Side-chain recognition in a minibinder designed against TraA

The surface that the binder covered was a helical face of TraA, a plasmid transfer protein from an unclassified Embleya. It mixed charged side chains, many of them arginines, with small nonpolar patches. The binder was a helical miniprotein of 85 residues.

The target sequence, possibly a single domain of the protein: MSNPILGDTELITDVALREYCDRARKAFRLLAIELNVSAEELQAFLKEVPDPPAGSGFSPSHKRARLIAGHVRTAADASQHAAASMVRAWRSFERQYELEMNPTKKKSARAFGFEGN

The starting binder sequence: MSREERFAVYQSVDNVVEEAQDRGASEEELDEALIRRFSQMASELSEGGPDGPSRKRSAKVFLRAARPYLSPEAQRVLVRLYERL

Predicted complex (target, then binder):
């Protein structure tokens, strides 16, 4: 009943795997952009909060804003790392299964069927 | 920096990655392509006038977007280029 963010296609073909990796990469990229925009906006708003009283033990608002927005930027960076990992996942599959994906490249040796052969 | 400007920088990185992936580029070729695009962007932004903070800010966004795709060596190169802006 759930609607998975990346769809519910089974990853049982090379075409399905490529489409999944590409869909995931693009989703993580969009999330990274949104989180970076949110971090910038959050920092801008929070730095305008009046500074706390002297002796309170709290940092000035610009420092507090930078700290909090920094955590949101870390989430954005993690999302971009996830996007890069999806590229590496497809690239690794492509490299490891080069023969199966390109049987004409090795037809003098052996040819197996992959989707589209 | 506006949302549109930030999106354009991320899109620029993604375009390089997609193009490299489509042609089967090696990790080293992707590193070189990303560094080249960074240099082009930094150069183009500075030509327009006294908008130095905008150039540095756009370069920082590019660095953040590209860094996960880069080898450790290429990351150091890009950081060094960024620090010189």
């Amino acid at each position: 009943m759930s609607n998975p963010i990346l769809g519910d296609t089974e990853l049982i073909t090379d075409v399905a795997l490529r489409e999944y990796c590409d869909r995931a990469r693009k989703a993580f990229r969009l999330l990274a952009i949104e989180l970076n925009v949110s971090a910038e906006e959050l920092q801008a708003f929070l730095k305008e909060v009046p500074d706390p009283p002297a002796g309170s033990g709290f940092s000035p608002s610009h420092k507090r804003a930078r700290l909090i927005a920094g955590h949101v930027r870390t989430a954005a960076d993690a999302s971009q790392h996830a996007a890069a990992s999806m590229v590496r996942a497809w690239r690794s599959f492509e490299r490891q299964y080069e023969l199966e994906m390109n049987p004409t490249k090795k037809k003098s040796a052996r040819a197996f069927g992959f989707e589209g052969n | 920096m506006s949302r549109e400007e930030r999106f354009a920088v991320y899109q620029s990185v993604d375009n390089v990655v997609e193009e490299a992936q489509d042609r089967g580029a090696s990790e080293e070729e992707l590193d070189e392509a990303l560094i080249r695009r960074f240099s082009q962007m930094a150069s183009e932004l500075s030509e327009g006038g006294p908008d130095g903070p905008s150039r540095k800010r756009s370069a920082k966004v590019f660095l953040r977007a590209a860094r996960p795709y880069l080898s450790p060596e290429a990351q150091r190169v890009l950081v060094r280029l960024y620090e010189r802006l």

All structures and binding outcomes here were predicted by computation, and none was measured. Each variant carried one change and was compared with the current lead, initially the starting design.

The first variant changed Arg64 to Asn in the binder's third helix. The arginine had formed a salt bridge with the target's Asp77 and lain against the like-charged Arg73. The variant's predicted affinity came out behind that of the starting design, which remained the lead. No reliable pose emerged, but a short, neutral asparagine probably could not replace the pairing with Asp77.

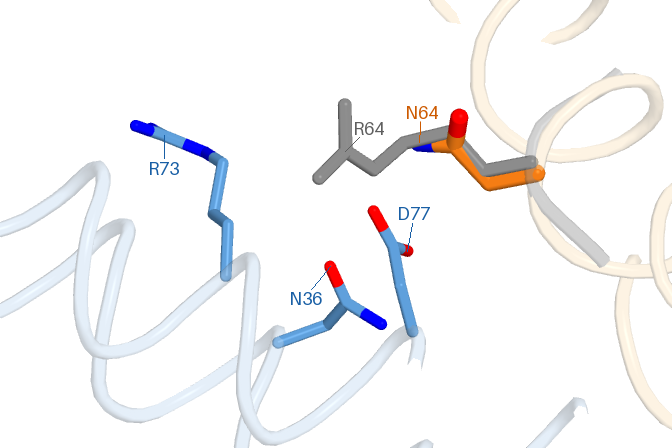
Arg64 to Asn, overlaid on the earlier pose near target Asn36, Arg73 and Asp77, with the old side chain gray, the new one orange and target residues blue. Each close-up shows one of several predicted models, with close polar atoms joined by dashes; some don't hold up in repeat predictions, and the text doesn't count them.

In the binder's first helix, Glu18 was changed to Gln. The glutamate had paired with the target's Lys26 but also sat near its acidic Asp22. With glutamine introduced, the modelled complex was tighter, and this variant became the current lead. Gln18 hydrogen-bonded to target Arg25, and binder Gln21 gained contact with target Arg18. The amide likely relieved repulsion from Asp22 while preserving polar contact.

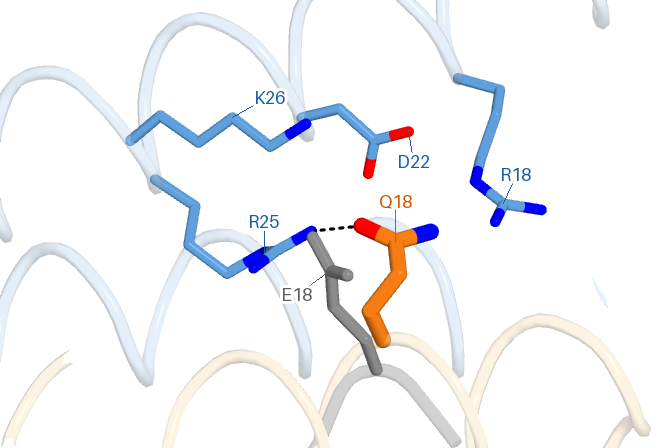
Glu18 to Gln, with target Arg18, Asp22, Arg25 and Lys26.

Glu27, in the binder's second helix, had rested against the target's Arg91 in a salt bridge and was changed to Asp. The predicted hold on the target was essentially unchanged, and the lead kept glutamate. Asp27 paired with both Arg91 and Arg95 of the target, and the neighbouring binder backbone bonded to Arg91. Either acid seemed to suit these flexible arginines.

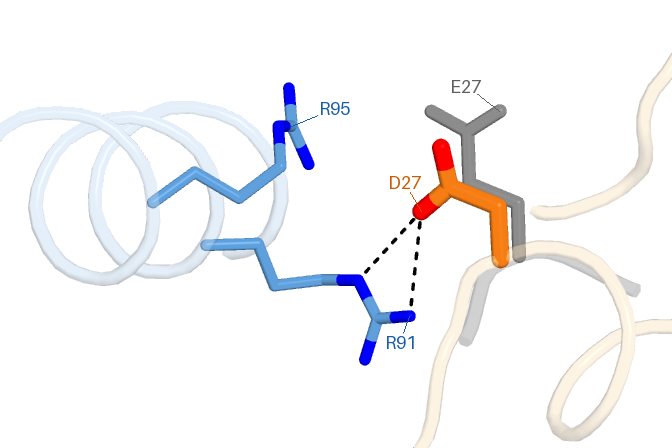
Glu27 to Asp, with target Arg91 and Arg95.

The next variant changed Phe7 to Leu in the binder's first helix, where the ring had lain against the target's Ile33. On this prediction, leucine would make binding weaker, so it was not retained. Leu7 only grazed Ile33, and binder Gln21 shifted its contacts. The smaller side chain probably left the nonpolar patch poorly covered.

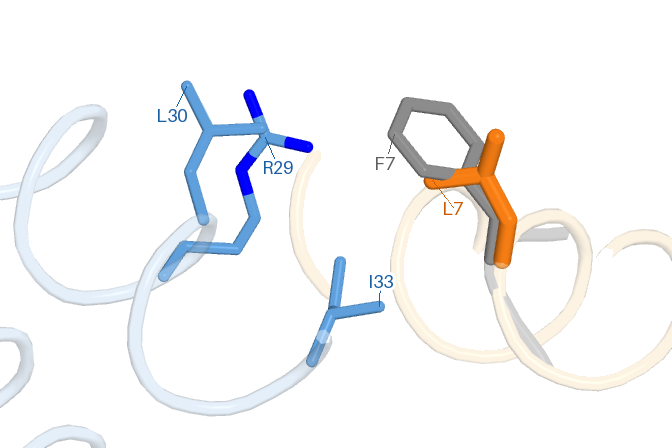
Phe7 to Leu, with target Arg29, Leu30 and Ile33.

A turn further along, binder Gln11, which had hydrogen-bonded to the target's Arg29, was changed to Arg. In its presence, computed binding appeared diminished, and glutamine stayed. Arg11 made little contact with Arg29. An amide oxygen can accept a hydrogen bond from arginine, whereas a second arginine offers donors and a like charge, which plausibly explained the loss.

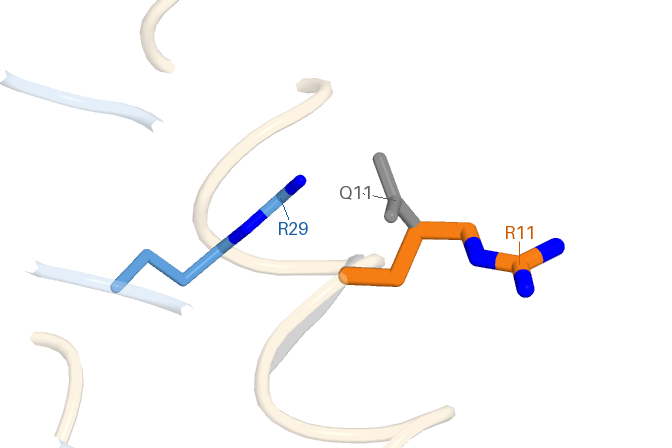
Gln11 to Arg, with target Arg29.

On the same helix, Asp14 was changed to Glu. The aspartate had formed salt bridges with the target's Arg25 and Arg29, nestling against the latter. Predicted affinity fell far behind that of the current lead, and the variant was dropped. It could not be placed on the target with confidence. Since the charge was conserved, the extra methylene presumably disturbed a closely fitted arrangement.

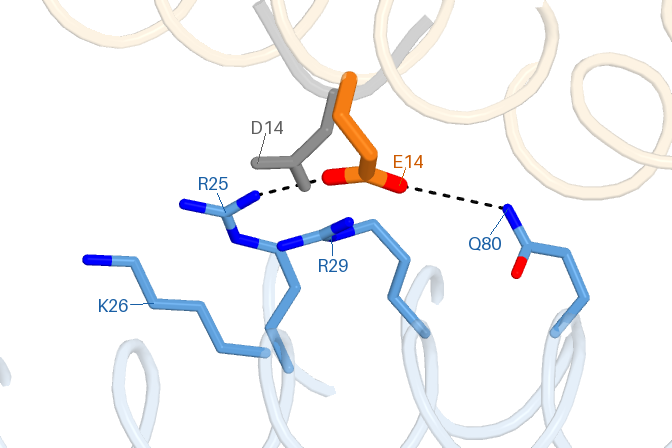
Asp14 to Glu, with target Arg25, Lys26, Arg29 and Gln80.

In the binder's third helix, Tyr69 had covered the target's Ala83, Ala84 and Val87, and it was changed to Phe. The modelled complex was tighter, making this the current lead. Phe69 kept those contacts and added target Gln80, while binder Arg6 gained contact with target Asn36. The hydroxyl had shown no bonding partner on the target, and its removal probably let the ring settle onto this nonpolar patch.

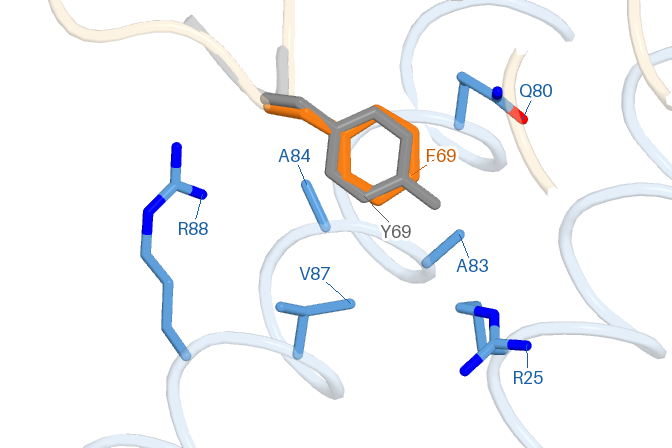
Tyr69 to Phe, with target Gln80, Ala83, Ala84 and Val87.

Binder Tyr10, in the first helix, was also changed to Phe. It had touched the target's Arg29, Ile33 and Gln80 and hydrogen-bonded to Asn36. The binder's predicted hold loosened, and the lead kept tyrosine. Phe10 lay against target Ala32, Ile33, Asn36 and Gln80, but lost the hydrogen bond and the Arg29 contact. Although binder Arg6 now bonded to Asn36, this hydroxyl, unlike that of Tyr69, apparently earned its place.

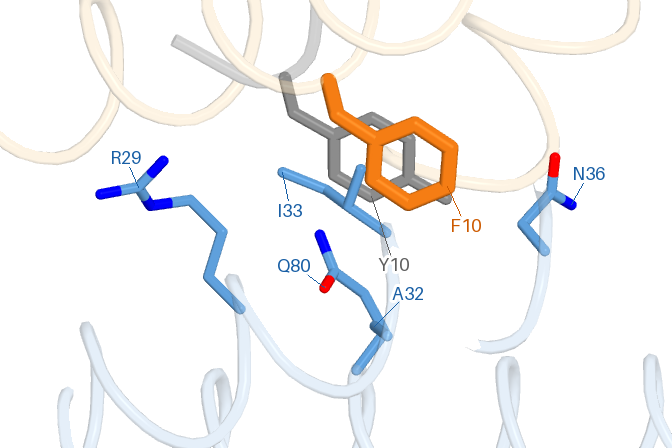
Tyr10 to Phe, with target Arg29, Ala32, Ile33, Asn36 and Gln80.

Ala65, in the binder's third helix, had made a backbone hydrogen bond to the target's Gln80 and was changed to Asn. On this prediction, binding would be much weaker, so alanine remained. The variant had no dependable pose. A backbone bond implies close approach, and there may have been no room for a larger side chain.

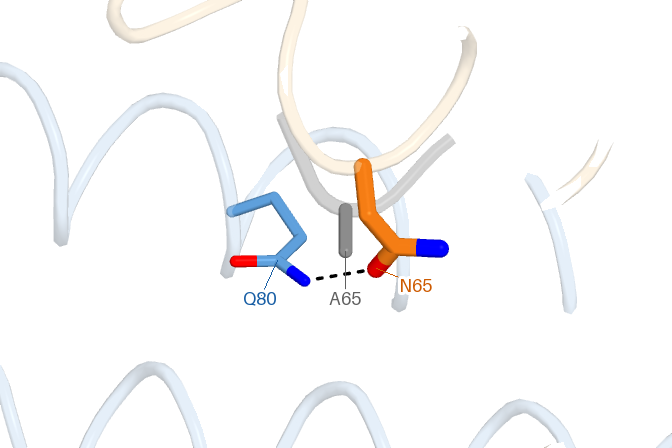
Ala65 to Asn, with target Gln80.

In the loop after that helix, binder Leu70, which had only brushed the target's Arg88, was changed to Thr. Computed binding appeared unaffected, and the lead stood. Thr70 was similarly remote from Arg88, suggesting that this position contributed little to recognition.

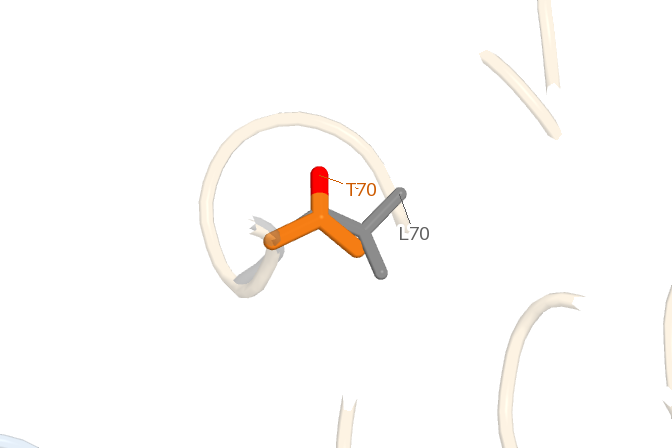
Leu70 to Thr, with no target residue near enough to be drawn.

Back on the binder's first helix, Gln21 was changed to Leu. The glutamine had touched the target's Arg18 and hydrogen-bonded to its Asp22. The variant's predicted affinity came out ahead, and it took over as the current lead. Leu21 rested on target Val87, while binder Gln18 gained a hydrogen bond to target Lys26 and the backbone of binder Ala25 gained one to target Arg91. Nonpolar contact with Val87 probably outweighed the polar contacts given up.

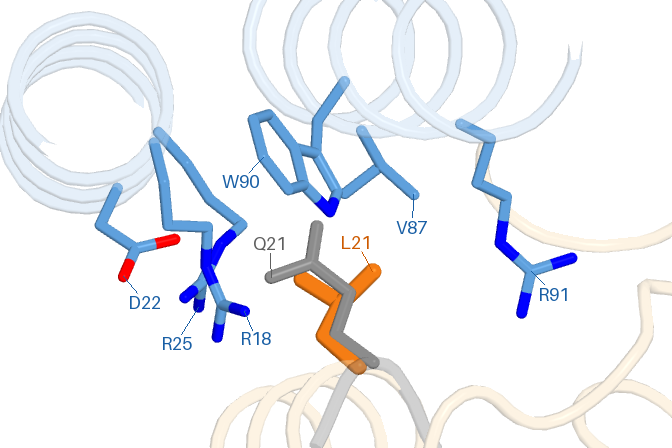
Gln21 to Leu, with target Arg18, Asp22 and Val87.

That Leu21, lying on the target's Val87, was then changed to Val. The modelled complex was weaker, and leucine was kept. Val21 still touched Val87 and also met target Arg18, so the contacts alone did not explain the decline. Valine's shorter reach and lower preference for helices were possible causes.

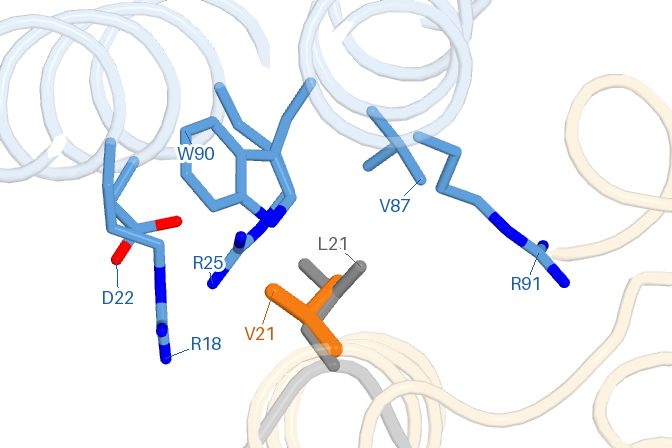
Leu21 to Val, with target Arg18 and Val87.

Near the start of the binder's first helix, Arg6, which had formed a salt bridge with the target's Glu40, was changed to Ile. The predicted hold tightened, and this variant became the current lead. Ile6 lay against target Val37. Exposed salt bridges often yield little because water competes for both charges, so covering the valine was plausibly worth more.

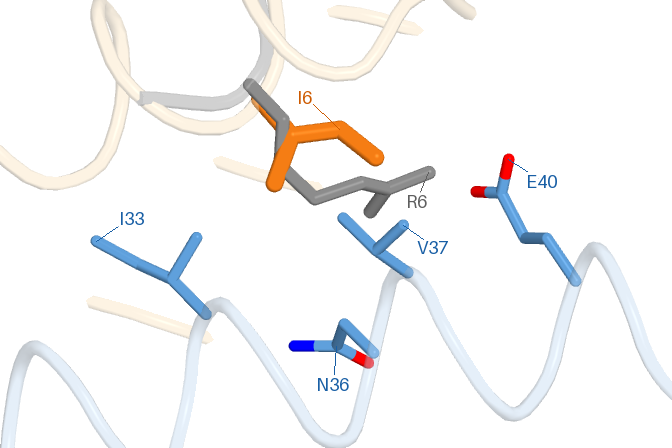
Arg6 to Ile, with target Ile33, Asn36, Val37 and Glu40.

Binder Ala65, with its backbone bond to the target's Gln80, was next changed to Met. On this prediction, binding would be much weaker, and the change was discarded. Met65 preserved the bond and added side-chain contact with Gln80, but binder Tyr10 lost touch with target Arg29. With both polar asparagine and nonpolar methionine faring badly, size seemed the likeliest problem.

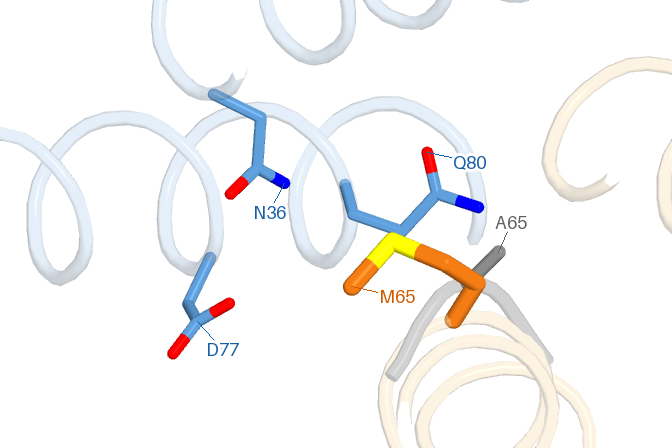
Ala65 to Met, with target Asn36, Asp77 and Gln80.

Ser26, in the loop between the binder's first and second helices, had bonded through its backbone to the target's Arg91 and was changed to Thr. Computed binding appeared unaffected, so serine stayed. Thr26 scarcely reached Arg91, which suggested that this particular bond was dispensable.

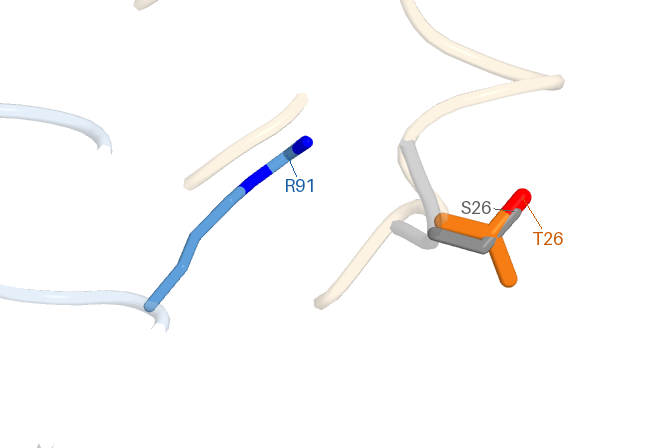
Ser26 to Thr, with target Arg91.

Another variant changed binder Leu21, the partner of the target's Val87, to Arg. Its predicted affinity came out far behind that of the current lead, which kept leucine. Arg21 paired with target Asp22 and touched Val87 and Trp90, but its charge lay close to the target's Arg18 and Arg25. Binder Val17 and Gln18 also lost contacts with target Arg25 and Lys26, respectively. Repulsion probably overwhelmed the new salt bridge.

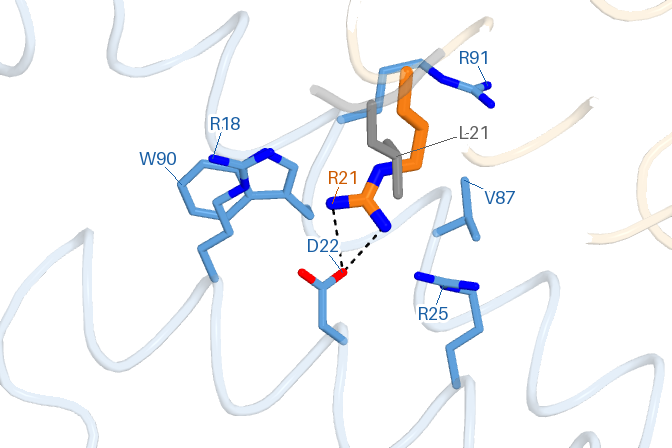
Leu21 to Arg, with target Arg18, Asp22, Arg25, Val87 and Trp90.

Binder Phe69, which had spanned the target's Gln80, Ala83, Ala84 and Val87, was changed to Ile. The modelled complex was weaker, and phenylalanine remained. Ile69 reached only Ala84, and binder Leu21 moved from target Val87 to Arg91. Being nonpolar was apparently not enough, as the patch seemed to need the breadth of a ring.

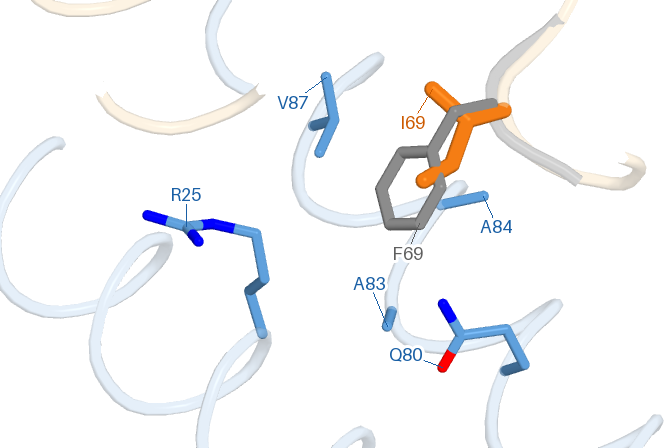
Phe69 to Ile, with target Gln80, Ala83, Ala84 and Val87.

In the binder's second helix, Leu30 had rested against the target's Arg91 and was changed to Phe. The predicted hold was about the same, and the lead kept leucine. Phe30 touched target Val87 as well as Arg91. The site apparently had room for a ring, though the added contact brought no clear benefit.

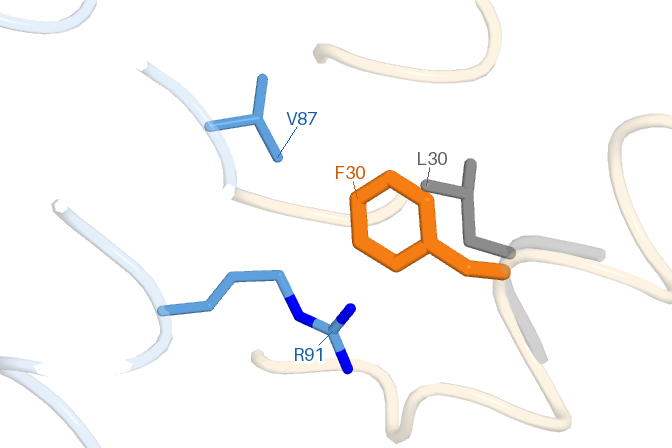
Leu30 to Phe, with target Val87 and Arg91.

Gly48, in a binder loop with no lasting target contact, was changed to Ala. On this prediction, binding would be no different, and glycine was kept. Ala48 likewise made no stable contact, probably leaving the methyl group nothing to contribute.

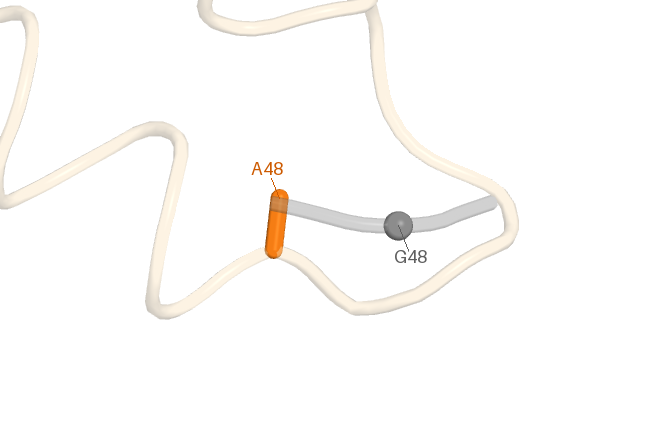
Gly48 to Ala, with the old binder overlaid on the new pose and no target residue near enough to be drawn.

The best design overall carried Arg6 to Ile, Glu18 to Gln, Gln21 to Leu and Tyr69 to Phe. Its predicted binding was far stronger than that of the starting design, and its interface was modelled with confidence.

The final binder sequence: MSREEIFAVYQSVDNVVQEALDRGASEEELDEALIRRFSQMASELSEGGPDGPSRKRSAKVFLRAARPFLSPEAQRVLVRLYERL

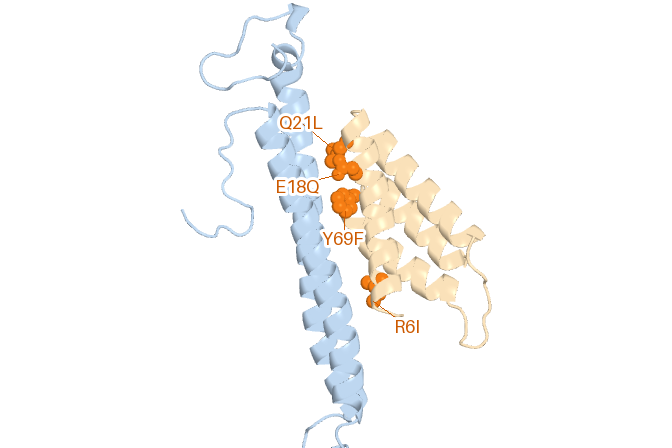
The final complex, with the target pale blue, the binder pale orange and the side chains that differed from the start as orange spheres.

The predictions favored a binder that covered the target's nonpolar patches with side chains of suitable shape. Binder Ile6 and Phe7 served the patch at target Val37 and Ile33, while Leu21 and Phe69 served the one around Ala83, Ala84 and Val87. Smaller replacements at 7, 21 and 69 were disfavored. A tyrosine hydroxyl was preferred at binder position 10, where it bonded to target Asn36, but not at 69.

Opposite the target's Arg25, Lys26 and Arg29, the predictions favored a short acid at binder position 14, flanked by glutamines at 11 and 18. They also favored binder Arg64 against target Asp77, and a small Ala65 beside target Gln80. Binder positions 26, 27, 30, 48 and 70 tolerated the changes tried. The features to avoid were a longer acid at 14, added bulk at 65, negative charge at 18 near target Asp22, and positive charge at 11 or 21, where the binder faced the target's arginines.